Engineer: A tyrosine sits among the strands of this site, with two binder loops resting against it. The target is a DUF3592 domain-containing protein from an Acidobacteriota bacterium: MQKSFFRRLVDKILRRNSEDEYRKWLLRYGRVVEGRVIDADDESLNTTTIYYCYHISNVRYESSQLLTPEQGLHRAKYFPGAAVSVRFDPRYPGRAVVE

The starting binder is a nanobody, numbered sequentially rather than by an antibody scheme: QVQLAESGGGLVQPGGSLRLSCSASGGFFDFPKYGWYRQAPGKQRELVASIGNYSPDGTNYADSVKGRFTISRDNVEKRVYLEMNNLKPEDTAVYYCNAKRFFQRYWGQGTQVTVSS

Here is the predicted structure of the unmutated complex.
Amino acid sequence: MQKSFFRRLVDKILRRNSEDEYRKWLLRYGRVVEGRVIDADDESLNTTTIYYCYHISNVRYESSQLLTPEQGLHRAKYFPGAAVSVRFDPRYPGRAVVE
Amino acid sequence: QVQLAESGGGLVQPGGSLRLSCSASGGFFDFPKYGWYRQAPGKQRELVASIGNYSPDGTNYADSVKGRFTISRDNVEKRVYLEMNNLKPEDTAVYYCNAKRFFQRYWGQGTQVTVSS
């Protein structure tokens, strides 16, 4: 009913805040490894997704990230072939962000 | 061979809600990126929403759907969802599920969403 609509709106806001906090946590507490950008595409005029890989103890991980607005200002750092700094969660190494 | 299947489309009145689902079968399932795209008659296919794999910064929405649509993914069930609220006639389109991995792009067959009185 009416509460169901407002509750979904509130849950959406809470979920977004949780995701922002996890990125901050990874940037602060995540372990660092060198990764490599393999592919990139523009989803729209102002959005670029990079696809990258990294290795931890001979295990290969593949992930993607939408470039933040700040990272977009420095897109030359993220072209296919580029080396990147990857912050990952050692408990779940597939969970990562690119600096 | 990966296959994507959409479901949940249909006819709905303006202001209504629909939830689209996309399932992946036949191979690799942990795609770095999933997305929903739509194409209305006479228009180009456009991004609606996209979501990364466990990444806190992988979610993107078209401006026209922000605040109304929510993308999510369930990596255990290998499903991607698009929750659509407050639907408008201009949301009428065929909606396509998309999965992306290094140089690989997979598309579903599409599901029709029609918003009309």
């Amino acid at each position: 009913m009416q509460k169901s609509f407002f509750r979904r709106l509130v849950d959406k806001i809470l979920r977004r805040n949780s995701e922002d906090e996890y990125r901050k946590w990874l940037l602060r507490y995540g372990r660092v490894v060198e990764g490599r950008v393999i592919d990139a595409d523009d989803e729209s005029l102002n959005t670029t997704t990079i696809y990258y890989c990294y290795h931890i103890s001979n295990v290969r991980y593949e992930s993607s990230q939408l470039l933040t607005p700040e990272q977009g200002l420095h897109r030359a750092k993220y072209f296919p072939g580029a080396a990147v700094s990857v912050r990952f969660d050692p408990r779940y190494p597939g969970r990562a962000v690119v600096e | 061979q990966v296959q994507l299947a959409e479901s949940g489309g249909g006819l709905v009145q303006p202001g209504g809600s629909l939830r689209l689902s996309c399932s992946a079968s036949g191979g690799f399932f942990d795609f770095p990126k999933y997305g929903w795209y739509r194409q209305a008659p006479g228009k180009q296919r456009e991004l609606v929403a996209s979501i990364g794999n466990y990444s806190p910064d992988g979610t993107n929405y078209a401006d026209s759907v922000k605040g109304r649509f929510t993308i999510s993914r369930d990596n255990v069930e290998k499903r991607v969802y698009l929750e659509m609220n407050n639907l408008k006639p201009e949301d009428t389109a065929v909606y396509y599920c998309n999965a992306k991995r290094f140089f690989q792009r997979y598309w579903g067959q599409g599901t029709q969403v029609t918003v009309s009185s």

Analyst: That tyrosine is target Y51, met by binder P32 and K33 in CDR1 and K100 and F102 in CDR3. The target's strands also present acidic D39, D41, E43 and E62, while its helical E19, Y22 and R23 face CDR2. Every structure and outcome here is computed, and none has been checked by experiment.

Engineer: The start is our incumbent, the design to beat. How does S50->A + P56->V fare? In CDR2, S50 hydrogen-bonds to target E43, and P56 nestles against target E19, Y22, R23 and V97.

Analyst: It scores below the incumbent and is dropped. No reliable binding mode emerges, so the new contacts are unknown. Losing either the hydroxyl or the rigid proline ring could be responsible.

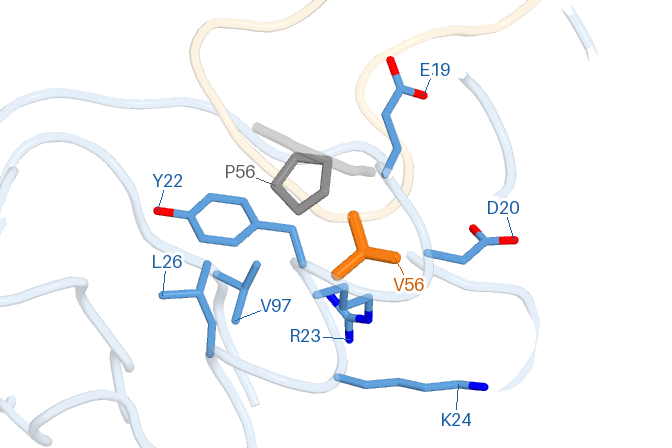
P56->V is overlaid on the earlier pose near target Y22, R23 and V97, with the old side chain gray, the new one orange and target residues blue. Each close-up shows one of several predicted models, with close polar atoms joined by dashes; the discussion ignores those that don't recur across predictions.

Engineer: What about D57->L? This CDR2 aspartate lies against target R23 and forms a salt bridge with it.

Analyst: A predicted gain, and the mutant becomes the incumbent. Leucine still touches target R23, reaches Q65 and makes a backbone-to-backbone hydrogen bond with L66, although binder K33 loses its bond to target T49. The added packing and backbone pairing probably outweigh the charge pair.

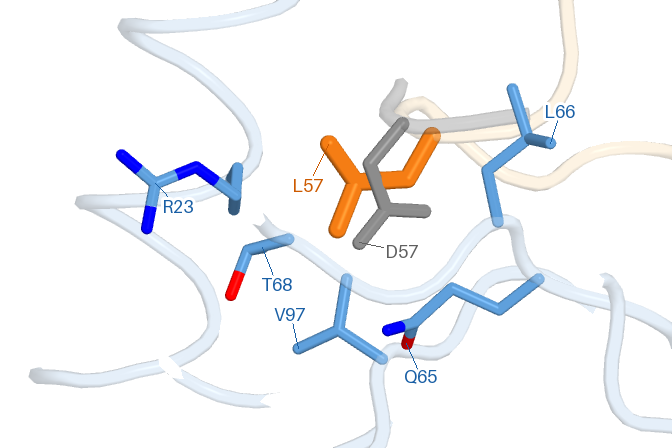
D57->L is shown with target R23, Q65 and L66.

Engineer: And P56->K? The proline now touches target L26 as well as E19, Y22, R23 and V97.

Analyst: That is expected to hurt, so proline stays. Lysine only grazes target E19, and binder L57 leaves target Q65, though binder K33 regains its bond to target T49. A long, charged chain seems a poor substitute for a compact ring on this partly nonpolar patch.

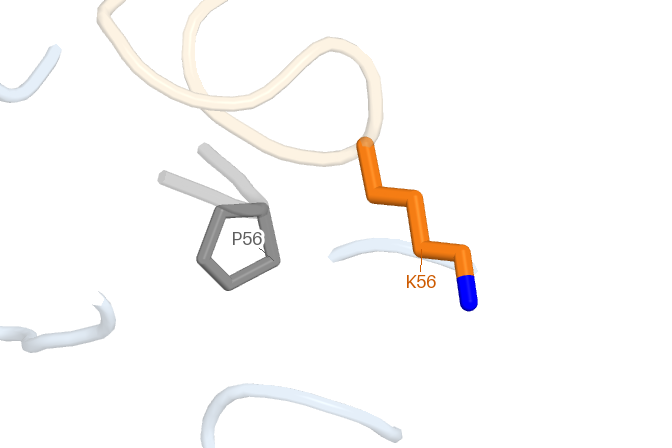
P56->K is shown with the old binder overlaid on the new pose.

Engineer: In CDR3, R101 forms a salt bridge with target E62. What does R101->I do?

Analyst: It brings a large predicted loss and is discarded. The mutant cannot be placed on the target with confidence. Isoleucine has no way to pair with glutamate, which suggests the salt bridge helps anchor the loop.

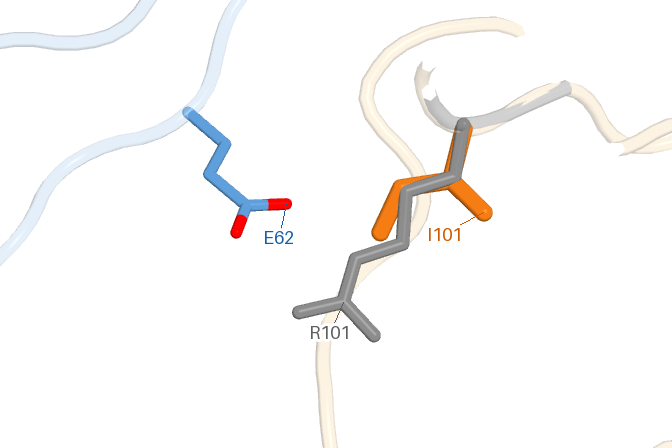
R101->I is overlaid on the earlier pose beside target E62.

Engineer: Consider Y54->Q + P56->R in CDR2. Y54 rests on target G94 and R95, and P56 on the patch around target Y22.

Analyst: The pair underperforms in silico, leaving the incumbent in place. Glutamine touches target R95 and A96, hydrogen-bonding to S63 and the A96 backbone. Arginine meets target Y22 but sits near the similarly charged R95. Binder L57 shifts to target E19 and Y22, giving up its earlier contacts. Repulsion and loop movement may contribute, but the mutations' effects cannot be separated.

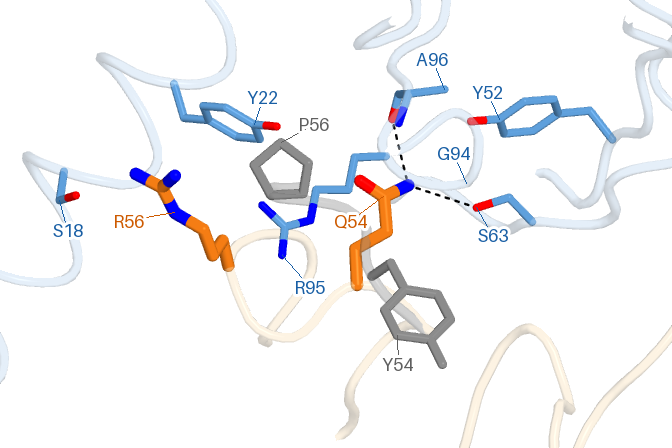
Y54->Q + P56->R is shown near target Y22, S63, R95 and A96, with the old binder overlaid.

Engineer: How about F102->I? This CDR3 ring contacts target I38, Y51, Y52, C53 and E62.

Analyst: It scores below the incumbent and is not kept. Isoleucine retains target I38 and E62, bonding to the latter through its backbone, but loses Y51 through C53. Binder K100 switches from target D41 to D39, which binder R105 releases. The reduced packing and rearranged salt bridges may together explain the loss.

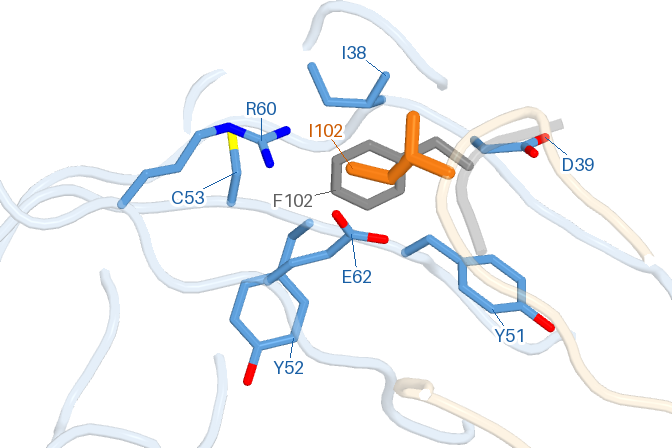
F102->I is shown among target I38, Y51, Y52, C53 and E62.

Engineer: What happens with Y54->L, replacing the ring that lies on target G94 and R95?

Analyst: A predicted loss, so tyrosine remains. Leucine keeps only target R95. Binder N53 gains contact with target S63, while binder P56 slips off target L26. A flat ring may fit against the target glycine better than a branched chain does.

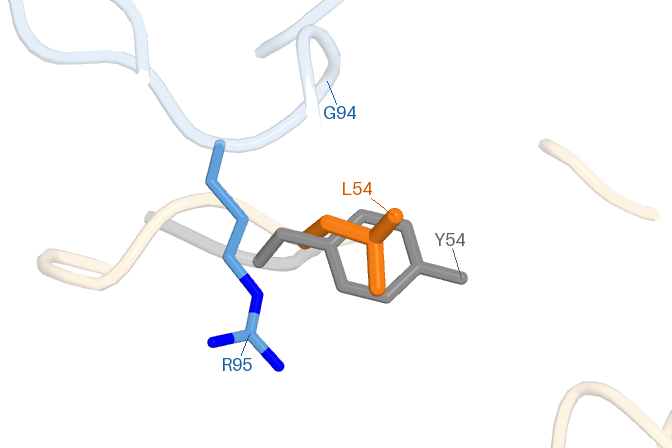
Y54->L is shown beside target G94 and R95.

Engineer: R105 in CDR3 forms salt bridges with target D39 and D41. How does R105->K compare?

Analyst: It is expected to hurt and is set aside. Lysine finds no lasting partner, and binder F103 loses its backbone bond to target D39, although binder S55 gains hydrogen bonds elsewhere. Charge alone seems insufficient: arginine's longer reach and broad tip probably suit these carboxylates better.

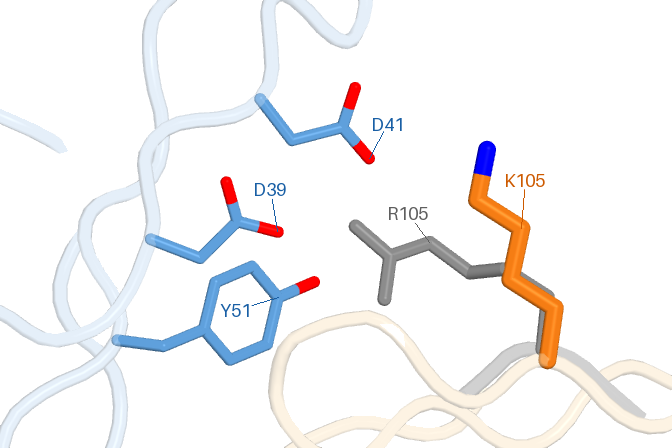
R105->K is shown with target D39, D41 and Y51.

Engineer: And G58->W? That CDR2 glycine only brushes target L66.

Analyst: This mutant outperforms the incumbent in silico and replaces it, carrying L57 along. Tryptophan spreads over target T49, S64, Q65 and L66 and hydrogen-bonds to both the side chain and backbone of S64. Binder Y37 replaces S50 in bonding to target E43, binder K33 gains a salt bridge to target D41, and binder L57 leaves target R23. The large ring likely covers surface that glycine leaves bare.

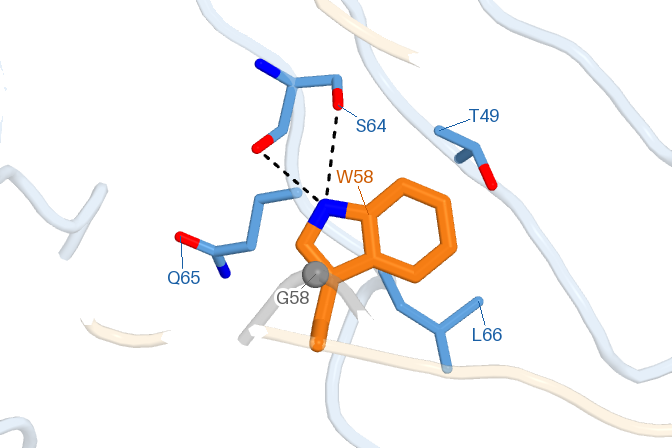
G58->W is shown against target T49, S64, Q65 and L66.

Engineer: What of R101->F + F102->L? R101 pairs with target E62, and F102 now touches target I38, Y51, Y52 and E62.

Analyst: It scores far below the incumbent and is dropped. Phenylalanine merely skims target Y51 and E62, while leucine touches E62 and makes a backbone hydrogen bond to Y51. Given R101->I, the missing salt bridge is a likely cause, though the leucine may share the blame.

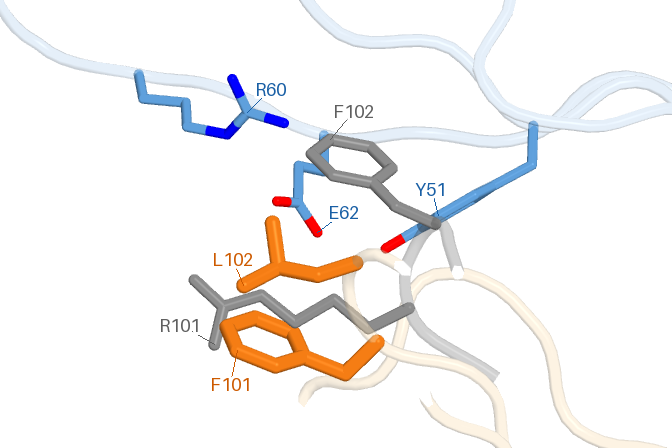
R101->F + F102->L is shown near target Y51, R60 and E62, with the old binder overlaid.

Engineer: In CDR1, K33 forms salt bridges with target D41 and E43 and leans on Y51. What does K33->H give?

Analyst: A predicted loss, so lysine is retained. Histidine keeps target Y51 and hydrogen-bonds to S64, but the salt bridges vanish, and binder S55 and P56 come away from target Y22. Shorter and mostly uncharged, histidine presumably suits this acidic area less well.

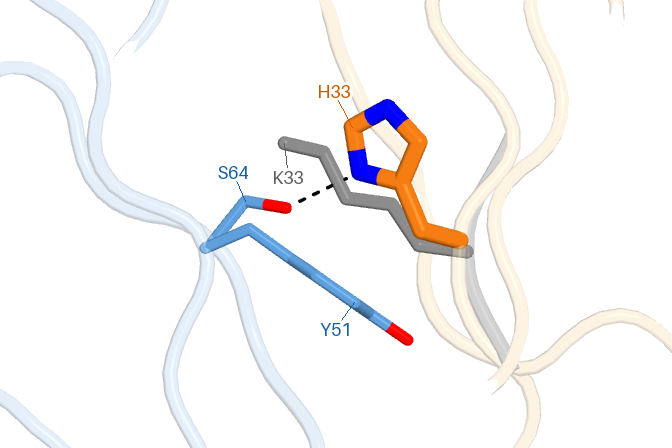
K33->H is shown beside target Y51 and S64, with the old binder overlaid.

Engineer: Take Y54->H + F102->N. Y54 now rests on target G94 alone, and F102 on target I38, Y51, Y52 and E62.

Analyst: Together they are expected to help, and both enter the incumbent. Histidine stays on target G94. Asparagine keeps target I38 and hydrogen-bonds to E62, while binder K33 loses its bridge to target D41. Histidine preserves the flat ring that leucine lacks, and asparagine's polar side chain may offset lost packing in a way isoleucine cannot. Neither mutation can be credited alone.

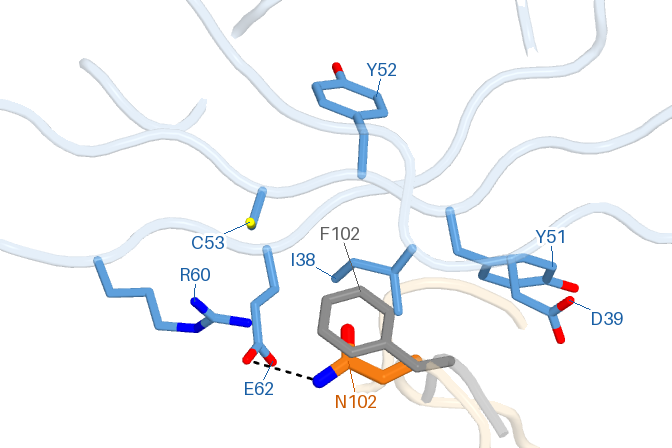
F102->N is shown with target I38, Y51 and E62.

Engineer: How does R101->G fare? The arginine lies along target E62 and still forms its salt bridge.

Analyst: It underperforms badly in silico, and arginine stays. No trustworthy pose is available to inspect. Glycine removes both charge and packing, and it may also loosen the loop.

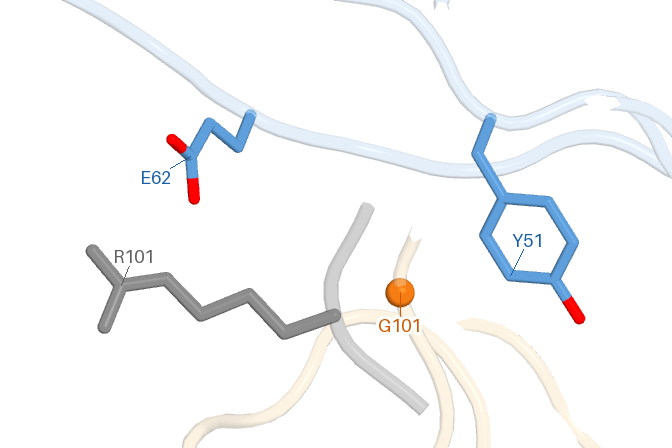
R101->G is overlaid on the earlier pose near target Y51 and E62.

Engineer: What about W58->H? Tryptophan covers target T49, S64, Q65 and L66, with hydrogen bonds to S64.

Analyst: The predicted loss is large, so the incumbent stands. Histidine holds only target Q65 and L66. Binder N102 also loses its bond to target E62, although binder N53 gains one to that residue's backbone. The smaller ring apparently cannot span this surface, which fits tryptophan's advantage over glycine.

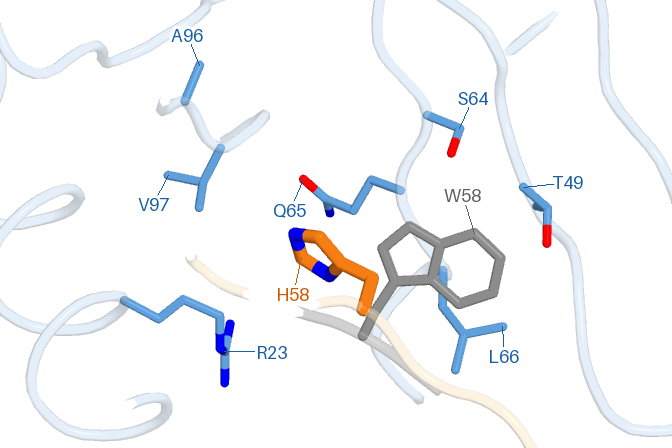
W58->H is shown with target T49, S64, Q65 and L66.

Engineer: F103 in CDR3 sits against target I38 and D39. What does F103->Y do?

Analyst: It scores about level with the incumbent, which is kept. Tyrosine preserves those contacts and adds a hydrogen bond to the backbone of target I38. That bond may only repay the cost of taking the hydroxyl out of water.

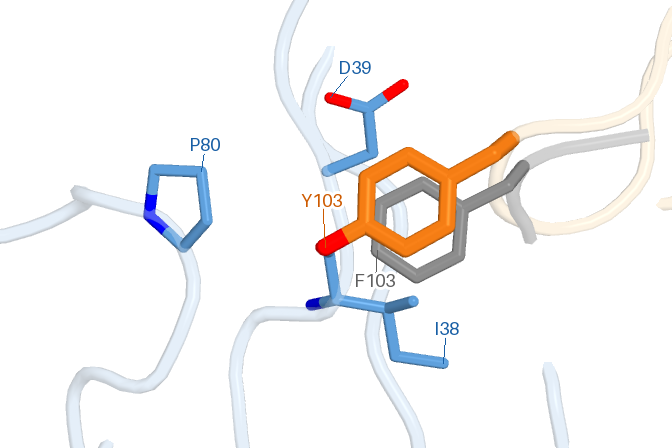
F103->Y is shown near target I38, D39 and P80.

Engineer: And R101->Y, replacing the arginine that touches and pairs with target E62?

Analyst: It is expected to hurt and is not adopted. Tyrosine lies against target E62 without a salt bridge. Binder N102 loses target I38 and trades its side-chain bond to E62 for a backbone one, and binder F103 leaves target D39. Retained packing may explain why this loss is milder than with other replacements here, but every one lacks the positive charge.

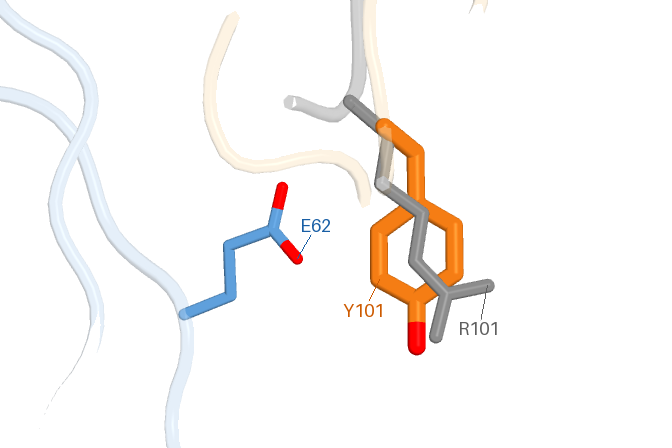
R101->Y is shown beside target E62.

Engineer: Which design comes out best overall?

Analyst: The incumbent carrying Y54->H + D57->L + G58->W + F102->N scores far above the start and has a confidently predicted interface: QVQLAESGGGLVQPGGSLRLSCSASGGFFDFPKYGWYRQAPGKQRELVASIGNHSPLWTNYADSVKGRFTISRDNVEKRVYLEMNNLKPEDTAVYYCNAKRNFQRYWGQGTQVTVSS

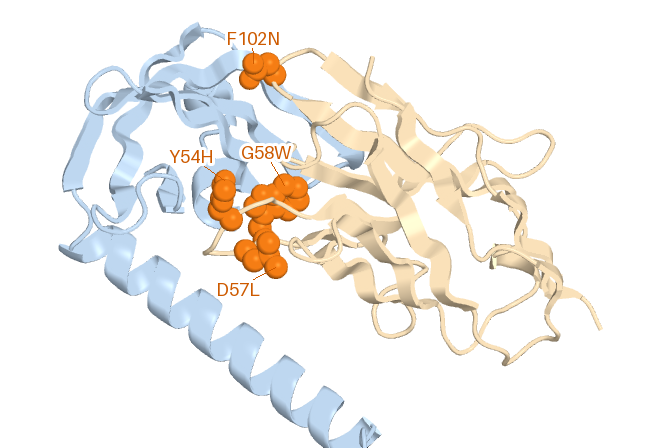
The final complex shows the target in pale blue, the binder in pale orange and the side chains changed from the start as orange spheres.

Engineer: So what does this target want from a binder?

Analyst: The predictions favor positive side chains facing its acidic strands. Binder R101 pairs with target E62, and binder K100 and R105 between them engage target D39, D41 and E43. Lysine also beats histidine at binder position 33, although it ends up touching only target Y51.

In CDR2, they favor a large aromatic at 58 across target T49 and S64 through L66, compact proline at 56 against the helix, and leucine over aspartate at 57. Binder H54 and N102 are favored as a pair, while position 103 accepts phenylalanine or tyrosine.

They argue most strongly against removing the charge at binder 101 or shrinking the ring at 58. Long positive chains at 56, leucine at 54, isoleucine at 102 and lysine at 105 are also disfavored.